Side-chain swaps in a nanobody designed against a DsrE family protein

The target is a DsrE family protein from an unclassified Allobranchiibius: MRIPDDQDPSVVMHLPDQTTLAAGLLSATNMRRELGQETVIEIVVQGAAVRHLCNDSDLSSTIKKTLLHGCTVAACGNSLRAQNLDPQLLIDGINVVPSAVAYVAQRQWRGAAYVRL

The starting nanobody, numbered sequentially like the target, is: QVQLVESGGGLVQPGGSLRLSCAASGSFFSGINAGWYRQAPGKQRELVAHITSKGTTGYADSVKGRFTISRDNAKNTVYLQMNSLKPEDTAVYYCNEVMPYYRRGGIVVATRLGSWGQGTQVTVSS

Predicted structure:
Amino acid sequence: MRIPDDQDPSVVMHLPDQTTLAAGLLSATNMRRELGQETVIEIVVQGAAVRHLCNDSDLSSTIKKTLLHGCTVAACGNSLRAQNLDPQLLIDGINVVPSAVAYVAQRQWRGAAYVRL
Amino acid sequence: QVQLVESGGGLVQPGGSLRLSCAASGSFFSGINAGWYRQAPGKQRELVAHITSKGTTGYADSVKGRFTISRDNAKNTVYLQMNSLKPEDTAVYYCNEVMPYYRRGGIVVATRLGSWGQGTQVTVSS
């Protein structure tokens, strides 16, 4: 298994609210198709939208498909705390980052392309 | 961010065993996905095993059946039990967060912000 490095092309898709979450997931799938298998595609979700990342969400099957298409999904830890959500309720494979905006900034410092919907 | 510190490395004969520990500090350990990586001299760092926050595991083909990754959320620790060690397992071993990336067997993205620890040396030699 190869670890992606800073030289691999990468995209961080920032979803700061729930109004574009479903469209964002579809866009990530389209991005995978157009950019190929080598591109690192990371979806970062914050705000109230994090509650849709749980197993009982209407979007759970779509999120699982997004993960299976090789995109990563990260939930903002500060948002989970604000929503009183236990991280154990998240769909398996979703990562928690302490702060979505800090993570997005750090990814951009390492050359990730920023996409916001 | 979660801070991760590796320990448990050492010198062992081929066929021997070691258990590595990755101690974490931080408020979100139970929600993180973690992995053990290794880097031999002159080689790229590689992921050898990962475990999700819910306990789902994955292994590189080169270690499958010999290494077992586990976690203890009460102790904020991730373990790597390494059995049947071979000279080619000689490397510095690191733990870090992973972001699962599911293809055939998954591709894992490590945090790229210089959050690698010092690692723990494993040397397998007769």

All structures and effects on binding described here are computed predictions, not measurements.

Swapped into the starting design, which is the first reference, K54W impairs predicted binding. In CDR2, the lysine hydrogen-bonds to the backbone of target Q88 and L90 and lies against D92. Tryptophan leaves no reliable pose, so a bulky ring may be poorly suited to this polar site.

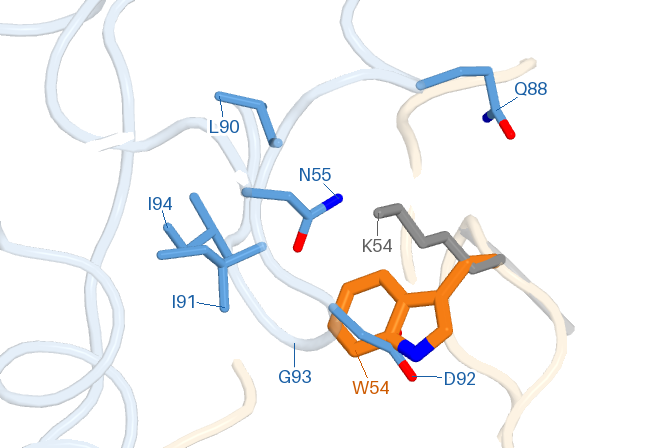
K54W laid onto the earlier pose near target Q88, L90 and D92, with the old side chain gray, the new one orange and target residues blue. In every panel, a dashed line is a polar contact in that particular model; the text counts only contacts that most of the models share.

For P100L+R103N, both in CDR3, the modelled interface binds better. Proline only grazes the target, whereas leucine, which has a backbone NH to offer, forms a main-chain hydrogen bond to target N95. Asparagine gives up the arginine's bonds to target Q37 but also ends its proximity to the like-charged R32. The pair becomes the reference.

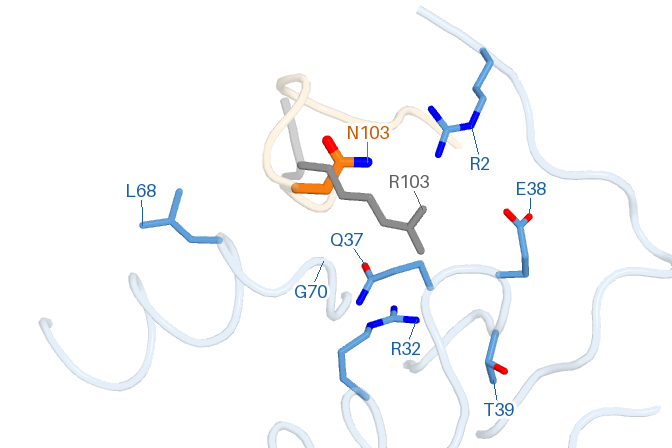
R103N with target R32, Q37, L68 and G70.

Following L113W in CDR3, the target is expected to be bound about as well as by the reference. Leucine rests on target Q106 and R110, and tryptophan on target Y103, R107 and R110. The larger ring seems merely to trade contacts, and leucine stays.

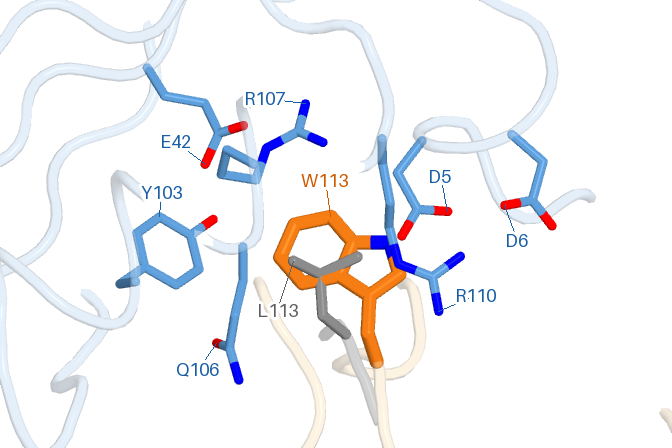
L113W with target Y103, Q106, R107 and R110.

The predicted affinity of N103R rises above the reference. Asparagine hardly reaches the target, while the restored arginine now forms salt bridges with target D8 and E38, despite the nearby R2. This design becomes the reference. It differs from the start only by P100L, so the leucine accounts for the net gain.

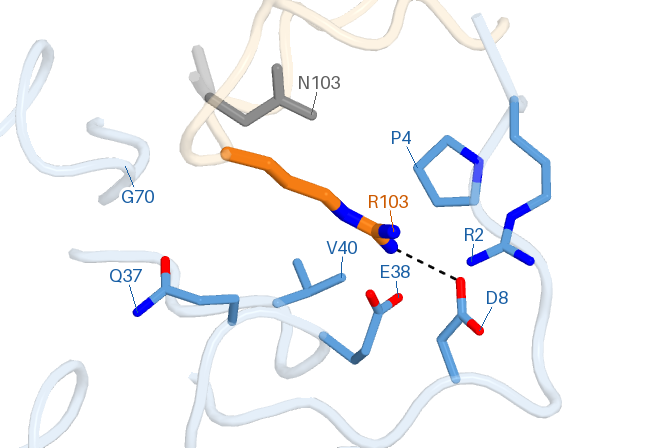
N103R, with the old binder laid onto the new pose, near target R2, D8 and E38.

T56I+R112K appears to hurt binding badly in the model. Isoleucine cannot keep the CDR2 threonine's hydrogen bond to target D92, and binder T52 loses its bond there too. In CDR3, lysine only brushes target P98, where arginine packs. New polar contacts elsewhere do not compensate, and the blame cannot be divided between the swaps.

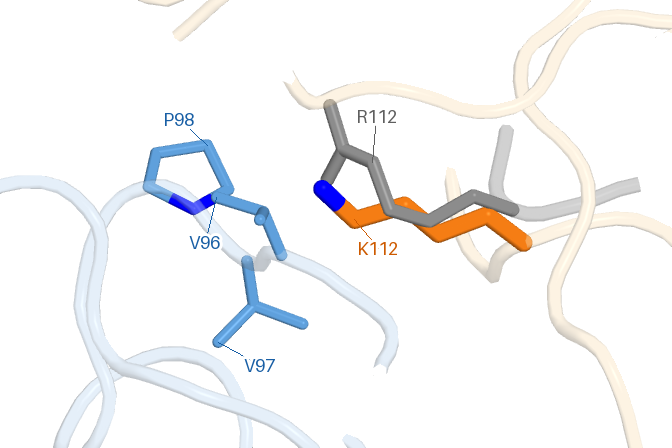
R112K with target V96, V97 and P98.

The computed effect of L100T is a large decrease in binding. Threonine keeps the main-chain bond to target N95 and hydrogen-bonds to the backbone of G93, against which leucine packs. However, the pose shifts and binder M99 leaves target V97 and Y103. Leucine's nonpolar shape probably helps seat the loop in a way the extra bond cannot.

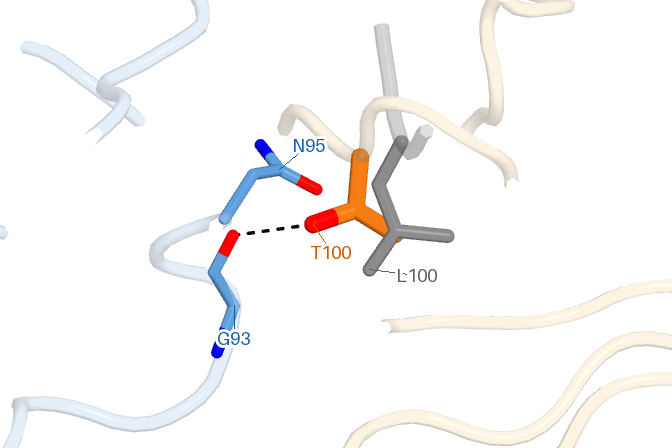
L100T with target G93 and N95.

Placed in the reference, K54Y severely weakens predicted binding. Tyrosine still lies against target Q88 and D92, but bonds to the backbone of G93 instead of Q88 and L90, and binder S53 loses its bond to Q88. As with tryptophan, a ring seems a poor substitute for a flexible, positive side chain near backbone carbonyls and an aspartate.

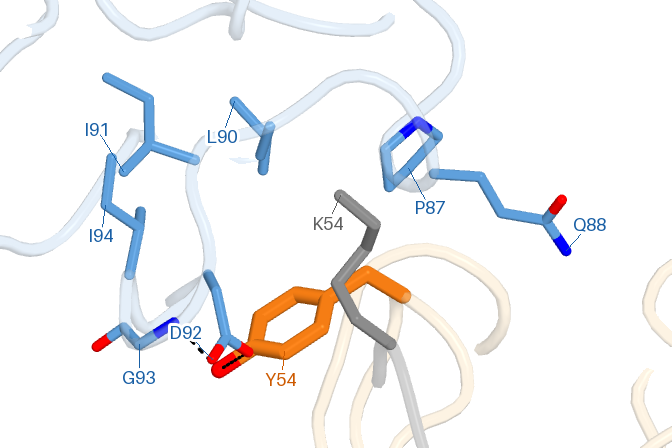
K54Y with target Q88, L90, D92 and G93.

With Y101R in CDR3, the interface is predicted to bind worse. Tyrosine packs against target P4 and E42, while arginine moves to T72 and makes no salt bridge with E42. The pose shifts, and binder R103 loses its salt bridge to target D8. The ring may help hold neighboring residues in place.

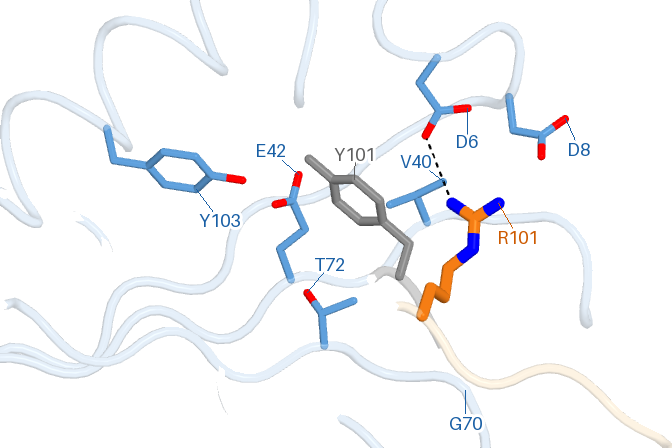
Y101R with target V40, E42 and T72.

After F28E+T52R, the target is expected to be held less well than by the reference. In CDR1, glutamate replaces phenylalanine's packing on target G77, R81 and P87 with a salt bridge to R81. In CDR2, arginine turns a hydrogen bond to target D92 into a salt bridge. Exposed charge pairs may repay little of the lost packing, though neither swap is tested alone.

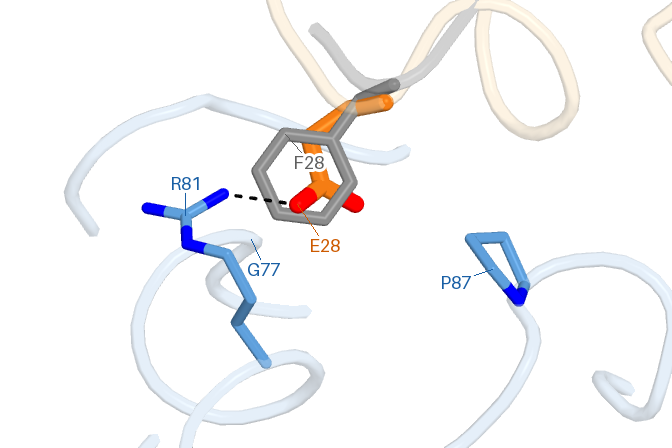
F28E with target G77, R81 and P87.

The modelled affinity of Y102R sinks below the reference. This CDR3 tyrosine lies against target L67, G70 and G93, hydrogen-bonds to the G93 backbone, and bonds through its own main chain to T72. Arginine only packs on L68, suggesting that the site needs the ring's broad face and its hydroxyl.

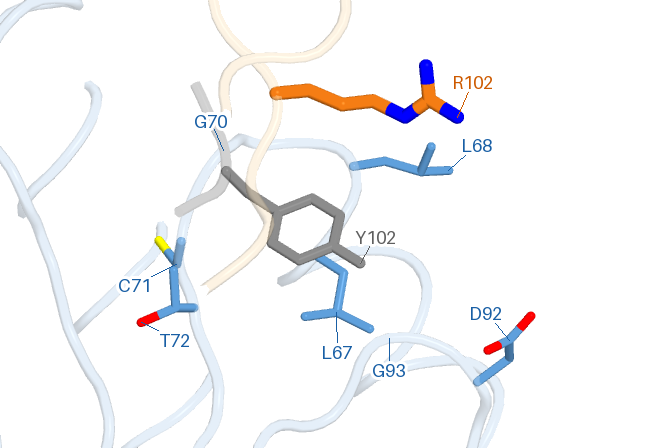
Y102R with target L67, L68, T72 and G93.

V109T in CDR3 seems to hurt predicted binding. Valine makes only glancing contact with target M1 and I3, as threonine does with I3 and P4. The contacts do not explain the loss.

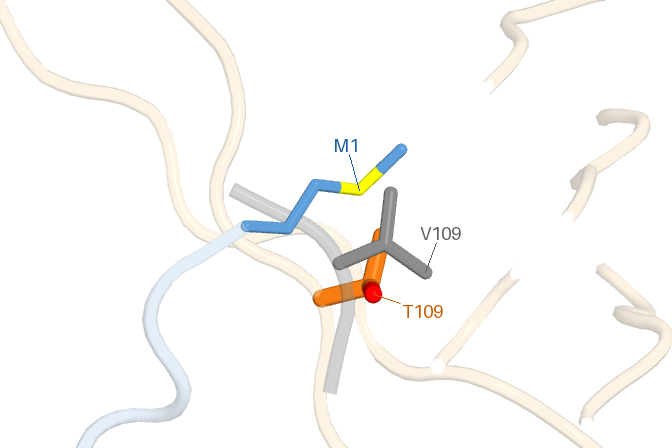
V109T with target M1.

For N33D in CDR1, the computed change is a steep drop in binding. Asparagine hydrogen-bonds to target N95, and with aspartate no dependable pose emerges. The two are similar in shape, so the likely cause is the loss of the amide donor or the arrival of a negative charge.

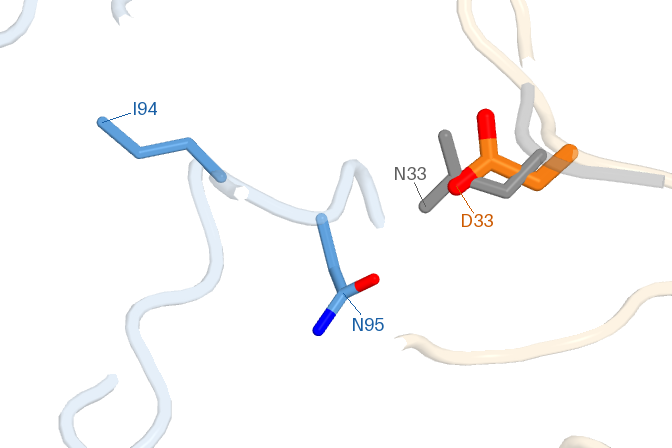
N33D with target I94 and N95.

Introduced into the reference, G31Y boosts predicted binding. The CDR1 glycine scarcely meets target P87 and V96. Tyrosine packs on both and on L80, and hydrogen-bonds to the backbone of L85. Filling this nonpolar space apparently outweighs the loss of main-chain bonds from binder S30 and S53 to target Q88. This design is the new reference.

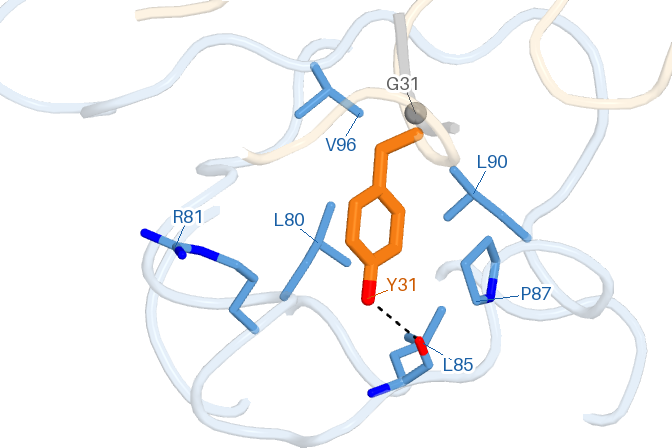
G31Y with target L80, L85, P87 and V96.

For R103W, the modelled interface binds better. Arginine's salt bridges to target D8 and E38 give way to an indole that packs on R2, I3, P4, D8, E38 and V40 and hydrogen-bonds to the E38 backbone. Broad coverage seems worth more here than charge pairing, and this position no longer sets a positive charge beside target R2. The swap is carried forward.

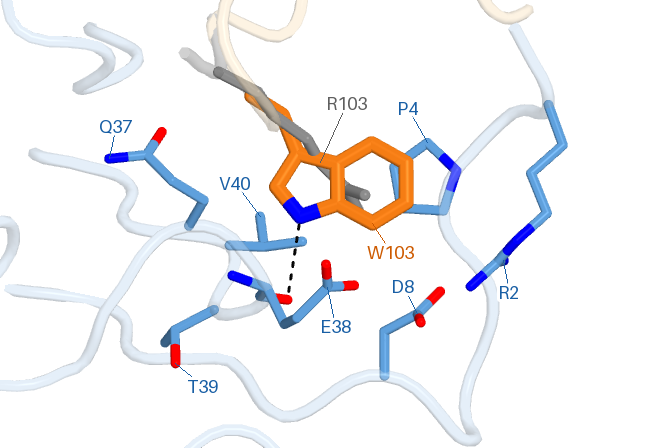
R103W with target R2, P4, D8, E38 and V40.

Following T56S+G106Y, the target is predicted to be bound worse than by the reference. Serine keeps the hydrogen bond to target D92, and the new CDR3 tyrosine packs on target M1, which glycine hardly contacts. Meanwhile, binder Y101 loses target P4, and Y102 loses its packing on T72 and its bond to G93. Replacing glycine may disturb the loop, but either swap could be responsible.

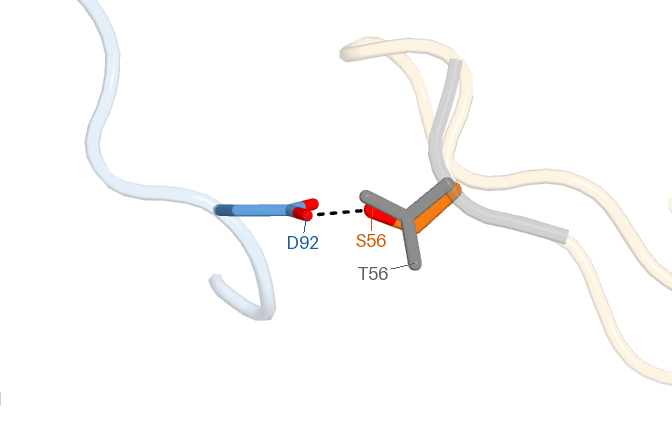
T56S with target D92.

The expected affinity of S30P+S53P stays about level with the reference. In CDR1, proline rests on target P87 just as serine does. The CDR2 proline gains a main-chain bond to target Q88, while binder K54 loses its bonds to Q88 and L90. These changes may offset each other, and the pair is not kept.

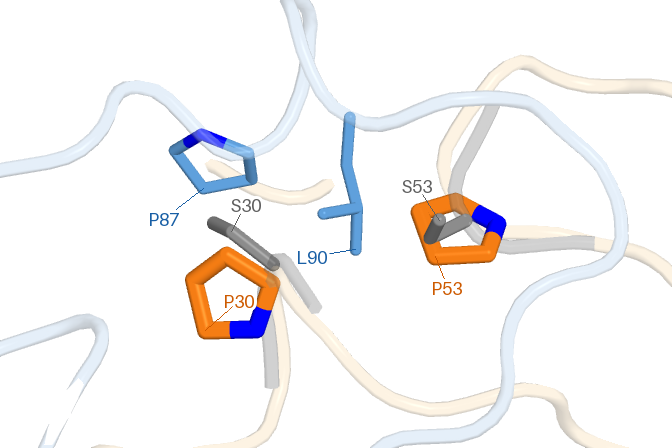
S30P and S53P with target P87 and L90.

The best design overall is G31Y+P100L+R103W. It is predicted to bind far better than the start, and its interface is modelled with confidence. Its sequence is: QVQLVESGGGLVQPGGSLRLSCAASGSFFSYINAGWYRQAPGKQRELVAHITSKGTTGYADSVKGRFTISRDNAKNTVYLQMNSLKPEDTAVYYCNEVMLYYWRGGIVVATRLGSWGQGTQVTVSS

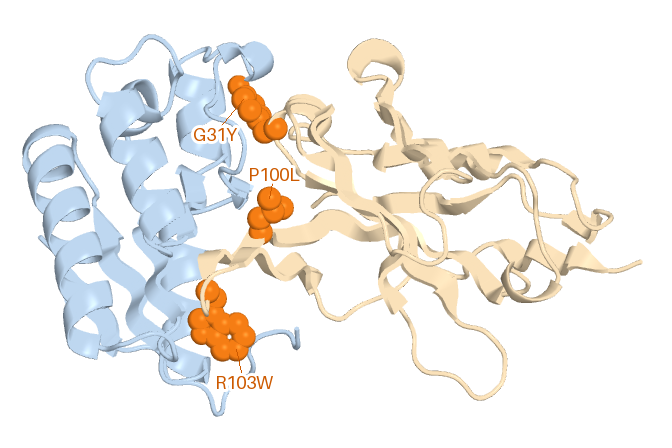
The final complex, with the target pale blue, the binder pale orange and the side chains that differ from the start as orange spheres.

Against this target, the predictions favor large rings where there is surface to cover. Tyrosine at binder position 31 fills the space by target L80, P87 and V96, and tryptophan at 103 covers the patch around target P4, E38 and V40. Each also hydrogen-bonds to the target backbone. Tyrosines at binder 101 and 102 are preferred to arginine, and leucine at 100, beside the target strand bearing N95, is preferred to proline or threonine.

Around target Q88 to N95, the predictions favor keeping polar partners: a neutral amide at binder 33 and lysine at 54. The threonines at binder 52 and 56, which bond to target D92, also look worth keeping, as do binder F28 and R112, although these are changed only in pairs. The swaps to avoid are rings at 54, aspartate at 33, threonine at 100 or 109, and arginine in place of the CDR3 tyrosines. A new salt bridge or hydrogen bond is not enough to improve predicted binding when existing packing is lost along the way.